A helical minibinder against a Treponema TerB family protein

A methionine on a helix near the C-terminus is the landmark of this site on the TerB family tellurite resistance protein from Treponema. It lay between the two helices of a 91-residue minibinder. All structures and binding effects here were predicted from modelled interfaces, and none was measured.

Target sequence: MYLNRLSGEQKELFLDLCIHASKADGIFAEEEKQYIQQYCIEMQLETVRYSAQNNLENVIKKITEVSTDIDLKIILFEIAALVLSDNTFDKQEQNLVDKLTVAFQLGADFKEKALTQLKNLMNVYGEVNRLLFESV

Starting binder sequence: HPLTKKERKALKKRLKRLQKFLAYLKEVYQKAKLHYEYLQRQLAKAVAAGDDKRAAKVADQLEFVASFMGMVSRMMLKTKVKIKAVKKALS

Modelled complex:
Amino acid sequence: MYLNRLSGEQKELFLDLCIHASKADGIFAEEEKQYIQQYCIEMQLETVRYSAQNNLENVIKKITEVSTDIDLKIILFEIAALVLSDNTFDKQEQNLVDKLTVAFQLGADFKEKALTQLKNLMNVYGEVNRLLFESV
Amino acid sequence: HPLTKKERKALKKRLKRLQKFLAYLKEVYQKAKLHYEYLQRQLAKAVAAGDDKRAAKVADQLEFVASFMGMVSRMMLKTKVKIKAVKKALS
């Protein structure tokens, strides 16, 4: 939501996280390239890349070294939102999000509270259609 | 790539859930876009009226809705990737 508040270094490290989150079968699908491009545009990065500059462990170490608690919340929320599907995470996505949650030390329930608020916000927009097409 | 009956059933159920979630995200995105367009018109009115306080408030709301739309768009793209993977496993 507030990616443009991040520093240039943090934006590059966040992009590495997005690339690491995109390893569904080791080959980038067109859709994965599209959301990488969208992140680069939103963060106002001059170049788009599809390969990580740092391995996952080094990305996590560097992010925590250069980020405030607010920045870590922004980063975790964006990654958790990106990988959310059908109200659950895949096993590998759960492992990634859990690893970030532990490393960022944001409190045990931050992820669940943030995702609940995201779902509530989505429901505000979505429920108008449900009301129009469902009998009460 | 032979699947058991149980594995095939589980994949078909997951496919249905992912397709339903994608459809939901598309609806959310379209409604947020309508809200964004409404806010654009409100900004134009506030600027024309010289109402700087309201113009600043509406501009903040536009930034929030645009950012939310971007998040939903990326969720839709990721969900499409998952749907393609499940369809490939079922083929």
């Amino acid at each position: 939501m507030y990616l443009n508040r991040l520093s240039g270094e943090q934006k590059e490290l966040f992009l590495d996280l997005c690339i690491h989150a995109s390893k569904a079968d080791g080959i980038f699908a067109e859709e994965e390239k599209q959301y990488i491009q969208q992140y680069c545009i939103e963060m106002q990065l001059e170049t788009v890349r599809y390969s990580a500059q740092n391995n996952l462990e080094n990305v996590i170490k560097k992010i925590t070294e250069v980020s405030t608690d607010i920045d870590l919340k922004i980063i975790l929320f964006e990654i958790a939102a990106l990988v959310l599907s059908d109200n659950t995470f895949d096993k590998q996505e759960q492992n990634l999000v859990d690893k970030l949650t532990v490393a960022f030390q944001l409190g045990a329930d931050f992820k669940e509270k943030a995702l609940t608020q995201l779902k509530n916000l989505m429901n505000v927009y979505g429920e108008v259609n449900r009301l129009l097409f469902e009998s009460v | 790539h032979p699947l058991t009956k149980k594995e095939r059933k589980a994949l078909k159920k997951r496919l249905k859930r992912l397709q339903k979630f994608l459809a939901y995200l598309k609806e959310v995105y379209q409604k947020a876009k309508l809200h964004y367009e409404y806010l654009q018109r409100q900004l134009a009115k506030a600027v024309a009226a010289g109402d700087d306080k309201r113009a600043a408030k509406v501009a903040d709301q536009l930034e929030f809705v645009a950012s939310f739309m971007g998040m939903v768009s990326r969720m839709m793209l990721k969900t499409k990737v998952k749907i393609k993977a499940v369809k490939k496993a079922l083929s």

That methionine, target M122, met binder Y24 and V28 on the first helix and F68 and M75 on the second. The first helix also reached the target's D86 loop, and the second ran past target Y35 and its acidic neighbours. Each design added swaps to the parent, the best binder so far.

The predicted effect of R74E with L77N on binding was strongly negative. Binder R74 had made salt bridges to target E42 and E78, and L77 had lain against target E31, Q34 and Y35. The new complex could not be modelled reliably. Glutamate facing two carboxylates may have been repelled, but either swap could have been responsible.

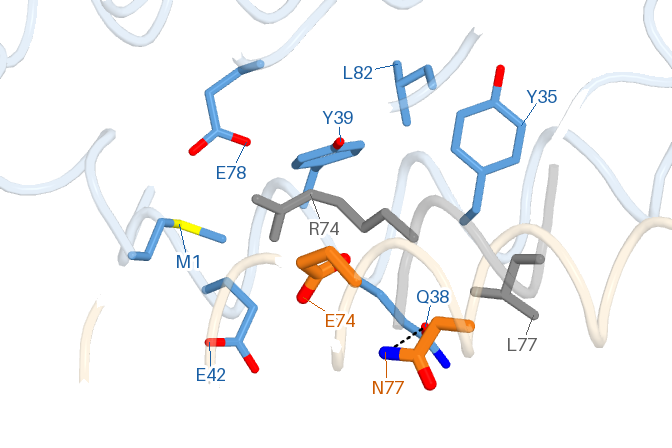
R74E and L77N near target Y35, E42 and E78, with old side chains gray, new ones orange and target residues blue. Throughout, dashed lines are the polar contacts of just the one model drawn; only those that persist from model to model count as bonds in the text.

For E27D with R74N, the computed outcome was essentially no change, and the parent stayed. Binder residue 27 only grazed target G126 either way. N74 gave up both salt bridges but still touched target Y35 and Y39 and hydrogen-bonded to Q38, suggesting that the positive charge was dispensable.

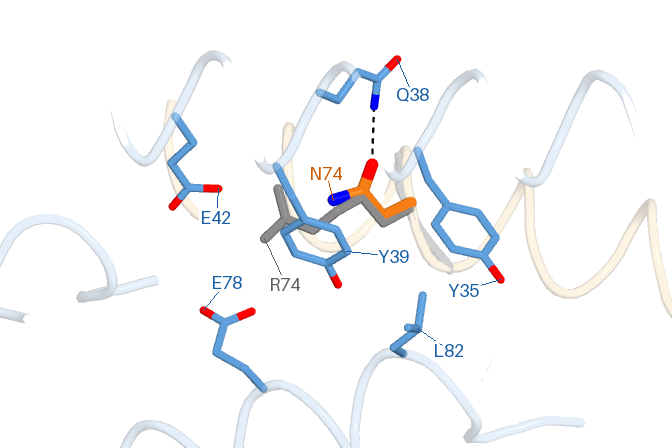
R74N with target Y35, Q38, Y39, E42 and E78.

With V28I and T79W, the binder was predicted to rank below the parent. I28 added target Y125 to its M122 contact, and W79 settled against target L84. However, binder F21 left target S85 and D86, and Y24 lost its hydrogen bond to the target N123 backbone. The extra bulk may have displaced the first helix.

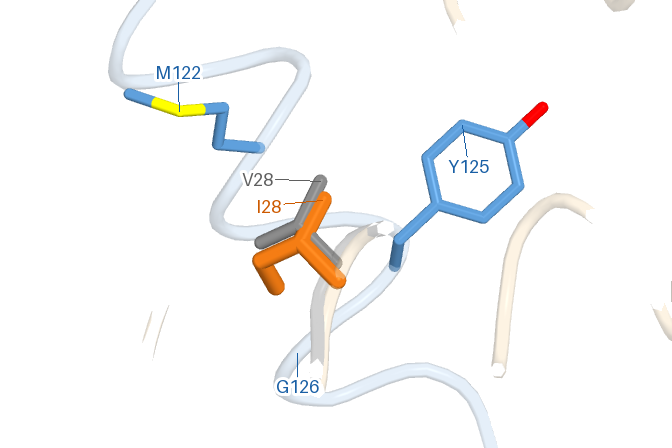
V28I beside target M122, Y125 and G126.

Once L77V was introduced, binding was expected to decrease. Valine kept target E31 and Y35 but no longer reached Q34. Binder S73 and K78 lost hydrogen bonds, and new salt bridges elsewhere evidently did not compensate. Leucine's longer reach probably helped seat this helix.

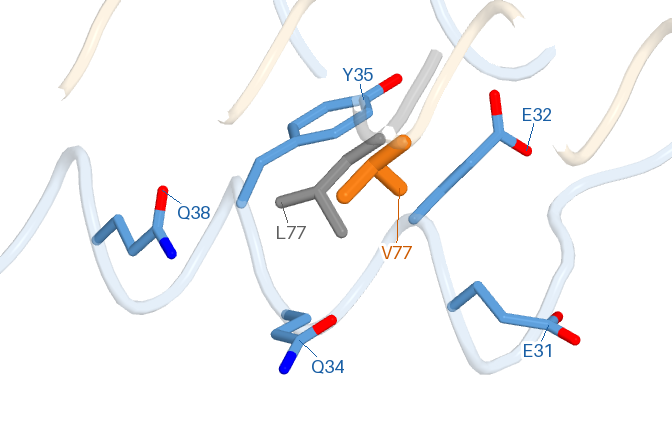
L77V against target E31, Q34 and Y35.

Taken together, R74Y and L77N appeared to disfavor binding severely. Again no dependable model emerged to show what replaced the contacts around target Y35. L77N was common to both such designs, and L77V alone had scored poorly, so I suspect the loss of leucine, although L77N was never isolated.

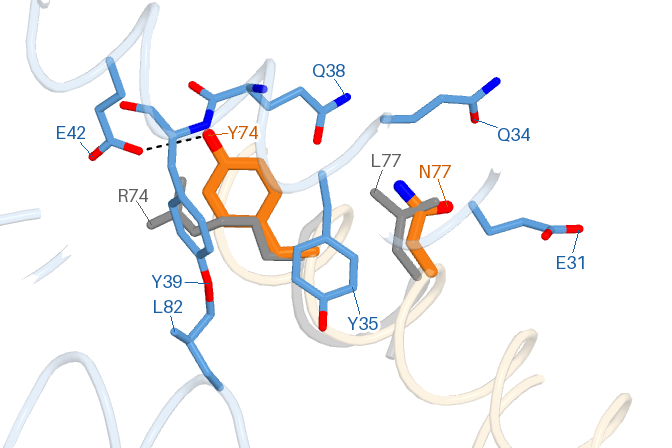
R74Y and L77N near target Q34, Y35, Q38 and Y39.

R14A with F68W had a negative predicted effect on binding. Alanine removed the salt bridges from binder R14 to target D86 and D90. W68 kept target L118, L121, M122 and Y125 but lost M1, while binder M75 slipped off M122. Either lost charge pairing or an oversized ring could explain this.

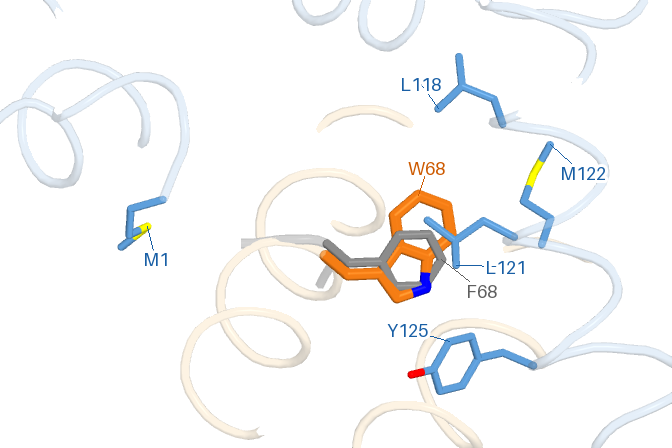
F68W among target M1, L118, L121, M122 and Y125.

The modelled outcome of V28A with K78Q was a loss of engagement. A28 still touched target M122. Binder K78 had paired with target E93 and hydrogen-bonded to the target A21 backbone, whereas the shorter, neutral glutamine only rested on Y35 and L82. That seems the likelier cause, though the swaps were not separated.

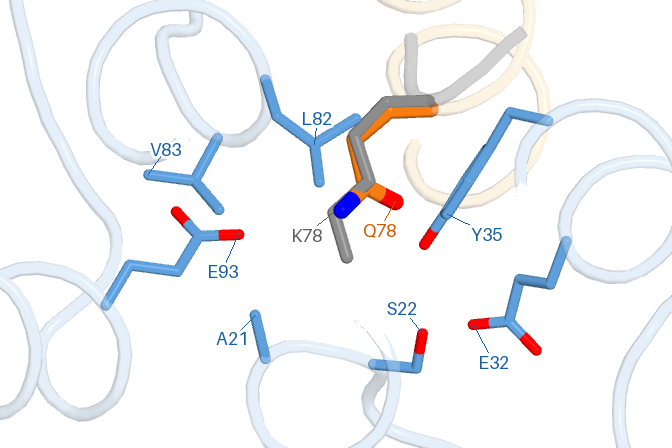
K78Q with target A21, Y35, L82 and E93.

With F21Y, the binder likely ranked alongside the parent, which was retained. Both rings lay against target S85 and D86, and the added hydroxyl made no new hydrogen bond.

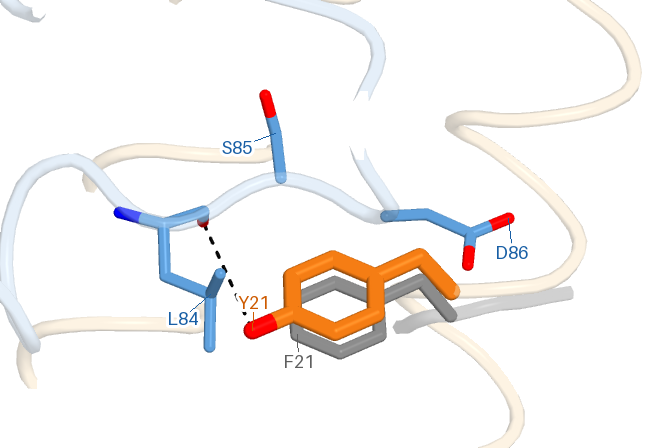
F21Y beside target L84, S85 and D86.

When F21Y was combined with M75L, predicted binding fell far below the parent's. Binder M75 had reached target L84, L118 and M122, but leucine only brushed A81 and M122. Since F21Y alone had been neutral, this pointed to M75L. A flexible, unbranched methionine probably fits this hydrophobic hollow better than a shorter, branched side chain.

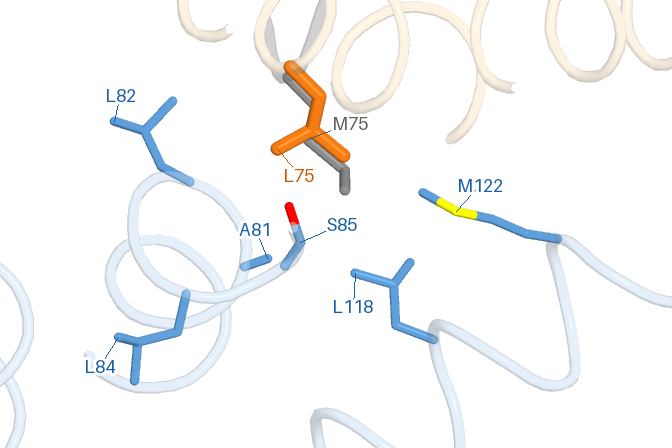
M75L among target A81, L84, L118 and M122.

On its own, M71T appeared neutral for computed binding and was not kept. The binder traded nonpolar contacts with target M1, F77, A81 and L118 for a hydrogen bond to target E78, apparently an even exchange.

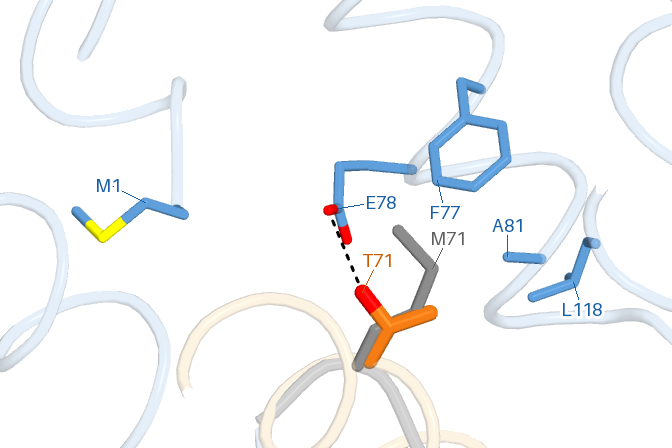
M71T with target M1, F77, E78, A81 and L118.

The effect of K31G on predicted binding was positive, and this design became the parent. Binder K31 had leaned on target Y125, while glycine scarcely met Y125 or N129. The gains came nearby, where binder E27 formed a salt bridge with target R130, Q30 met target N129, and L34 met target F133. Removing the lysine may have let the two helices approach.

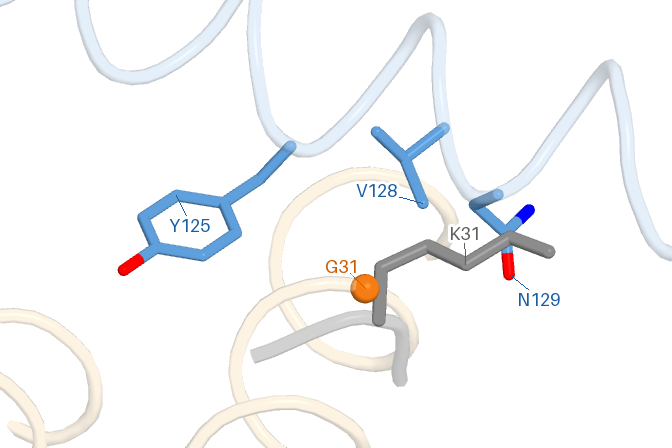
K31G near target Y125, V128 and N129.

The computed outcome of Q30R with G31L was an improvement, and both swaps were carried forward. Binder R30 paired with target E134, despite lying near the like-charged R130. L31 sat against target G126 and R130, with a backbone hydrogen bond to N129. Binder A32, F64 and F68 shed some contacts. Position 31 evidently had room for a side chain, and leucine may have suited the exposed surface at G126, but the credit belongs to the pair.

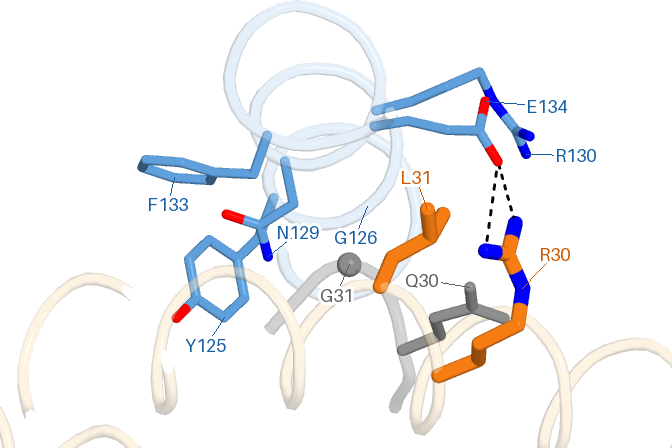
G31L and Q30R with target G126, N129, R130 and E134.

With F68L and L77E, the binder was expected to rank below the new parent. L68 kept only target Y125, losing M1, L121 and M122. E77 left target Y35 and put a negative charge beside target E31. Both changes plausibly contributed.

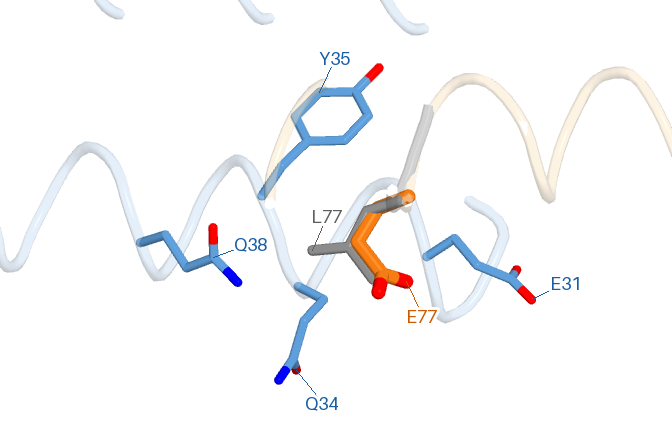
L77E beside target E31, Q34 and Y35.

Once K33G was made, modelled binding decreased. Neither residue had a lasting contact with the target, so the interface offers no explanation. Glycine may have destabilised the binder's helix, here without any compensating contacts.

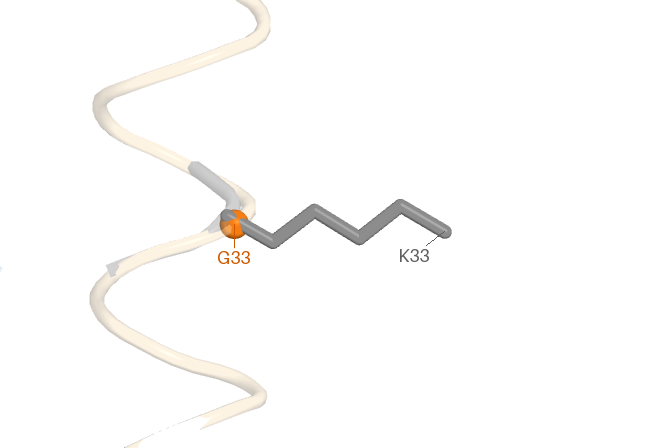
K33G, with no target residue close enough to be drawn.

As a pair, K20A and L31Q appeared to disfavor binding in the prediction. Binder position 20 made no steady contact either way. Q31 moved from target G126 and R130 to Y125 and N129 and hydrogen-bonded to E134, while binder L34 lost target F133 and E134. Like the original lysine, this long polar residue leaned toward Y125, perhaps keeping L34 from its partners.

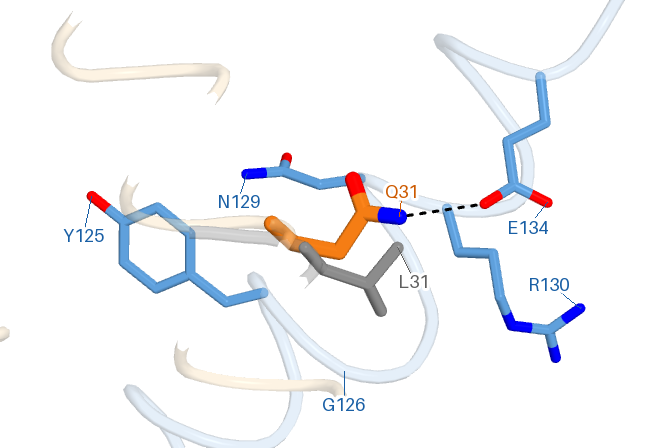
L31Q among target Y125, G126, N129, R130 and E134.

The predicted effect of F68V was strongly negative. Valine retained only target Y125, binder V28 lost target M122, and binder S67 lost its hydrogen bond to the target M1 backbone. All the replacements tried at 68 had lost M1, suggesting that phenylalanine was the best size to span this patch.

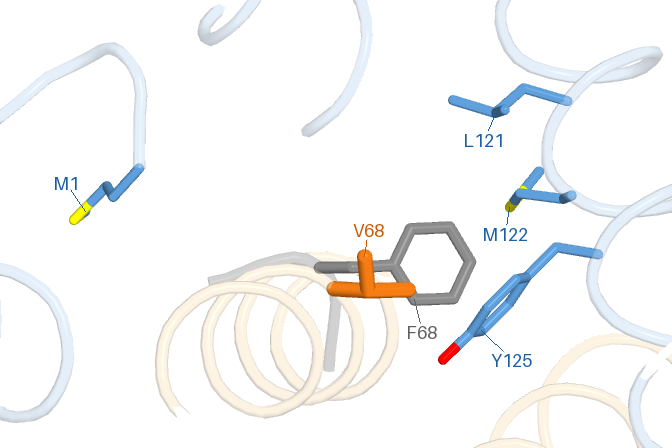
F68V with target M1, L121, M122 and Y125.

For F21A with A48S, the modelled outcome was an improvement, and both were kept. The binder's ring had covered target L84, S85 and D86, whereas alanine only skimmed the last two. Position 48 stayed clear of the target. Binder R17 gained a hydrogen bond to target T88, perhaps because the loop had more room, though neither swap was tested alone.

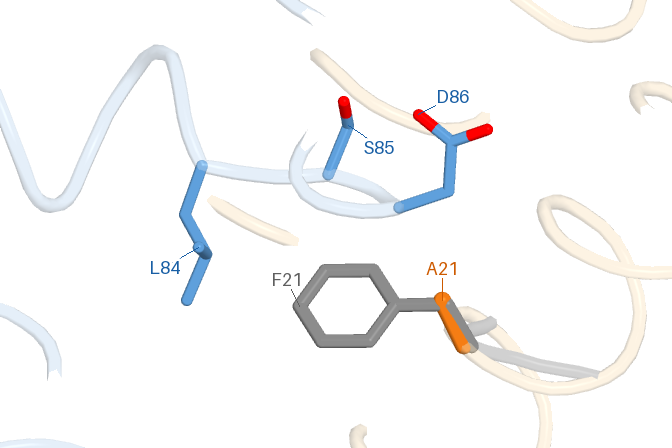
F21A beside target L84, S85 and D86.

That design was the best overall, carrying F21A, Q30R, K31L and A48S relative to the start. It was predicted to bind far better than the starting binder, with a confidently modelled interface.

Final binder sequence: HPLTKKERKALKKRLKRLQKALAYLKEVYRLAKLHYEYLQRQLAKAVSAGDDKRAAKVADQLEFVASFMGMVSRMMLKTKVKIKAVKKALS

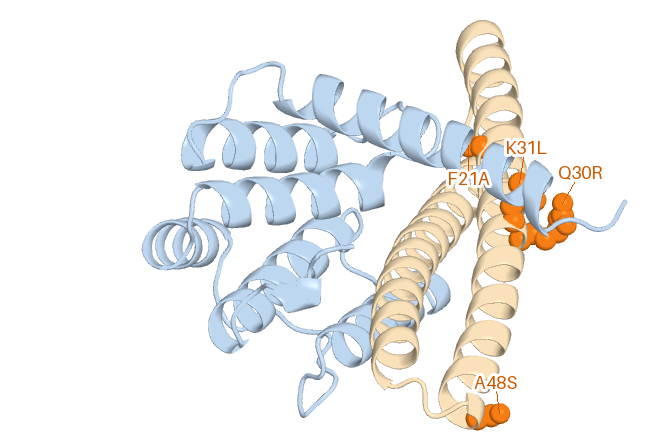
The final complex, with the target pale blue, the binder pale orange and side chains that differ from the start as orange spheres.

The predictions favor a hydrophobic centre around target M122, with phenylalanine at binder 68 and methionine at 75, and leucine at binder 77 against target Q34 and Y35. They favor leucine at binder 31 together with arginine at 30, extending the interface along target G126 to E134, with binder L34 on target F133. Binder R14 facing target D86 and D90, and K78 facing target E93, look worth keeping, although each was changed only alongside another swap. Binder 21 needed no ring, 71 accepted threonine and 74 accepted asparagine.

The predictions argue against small aliphatic residues at binder 68, leucine at 75, shorter or polar residues at 77, long polar residues at 31 and glycine at 33. On evidence from paired swaps only, they also discourage acidic side chains facing target E31, E42 and E78, and added bulk at binder 28, 68 and 79.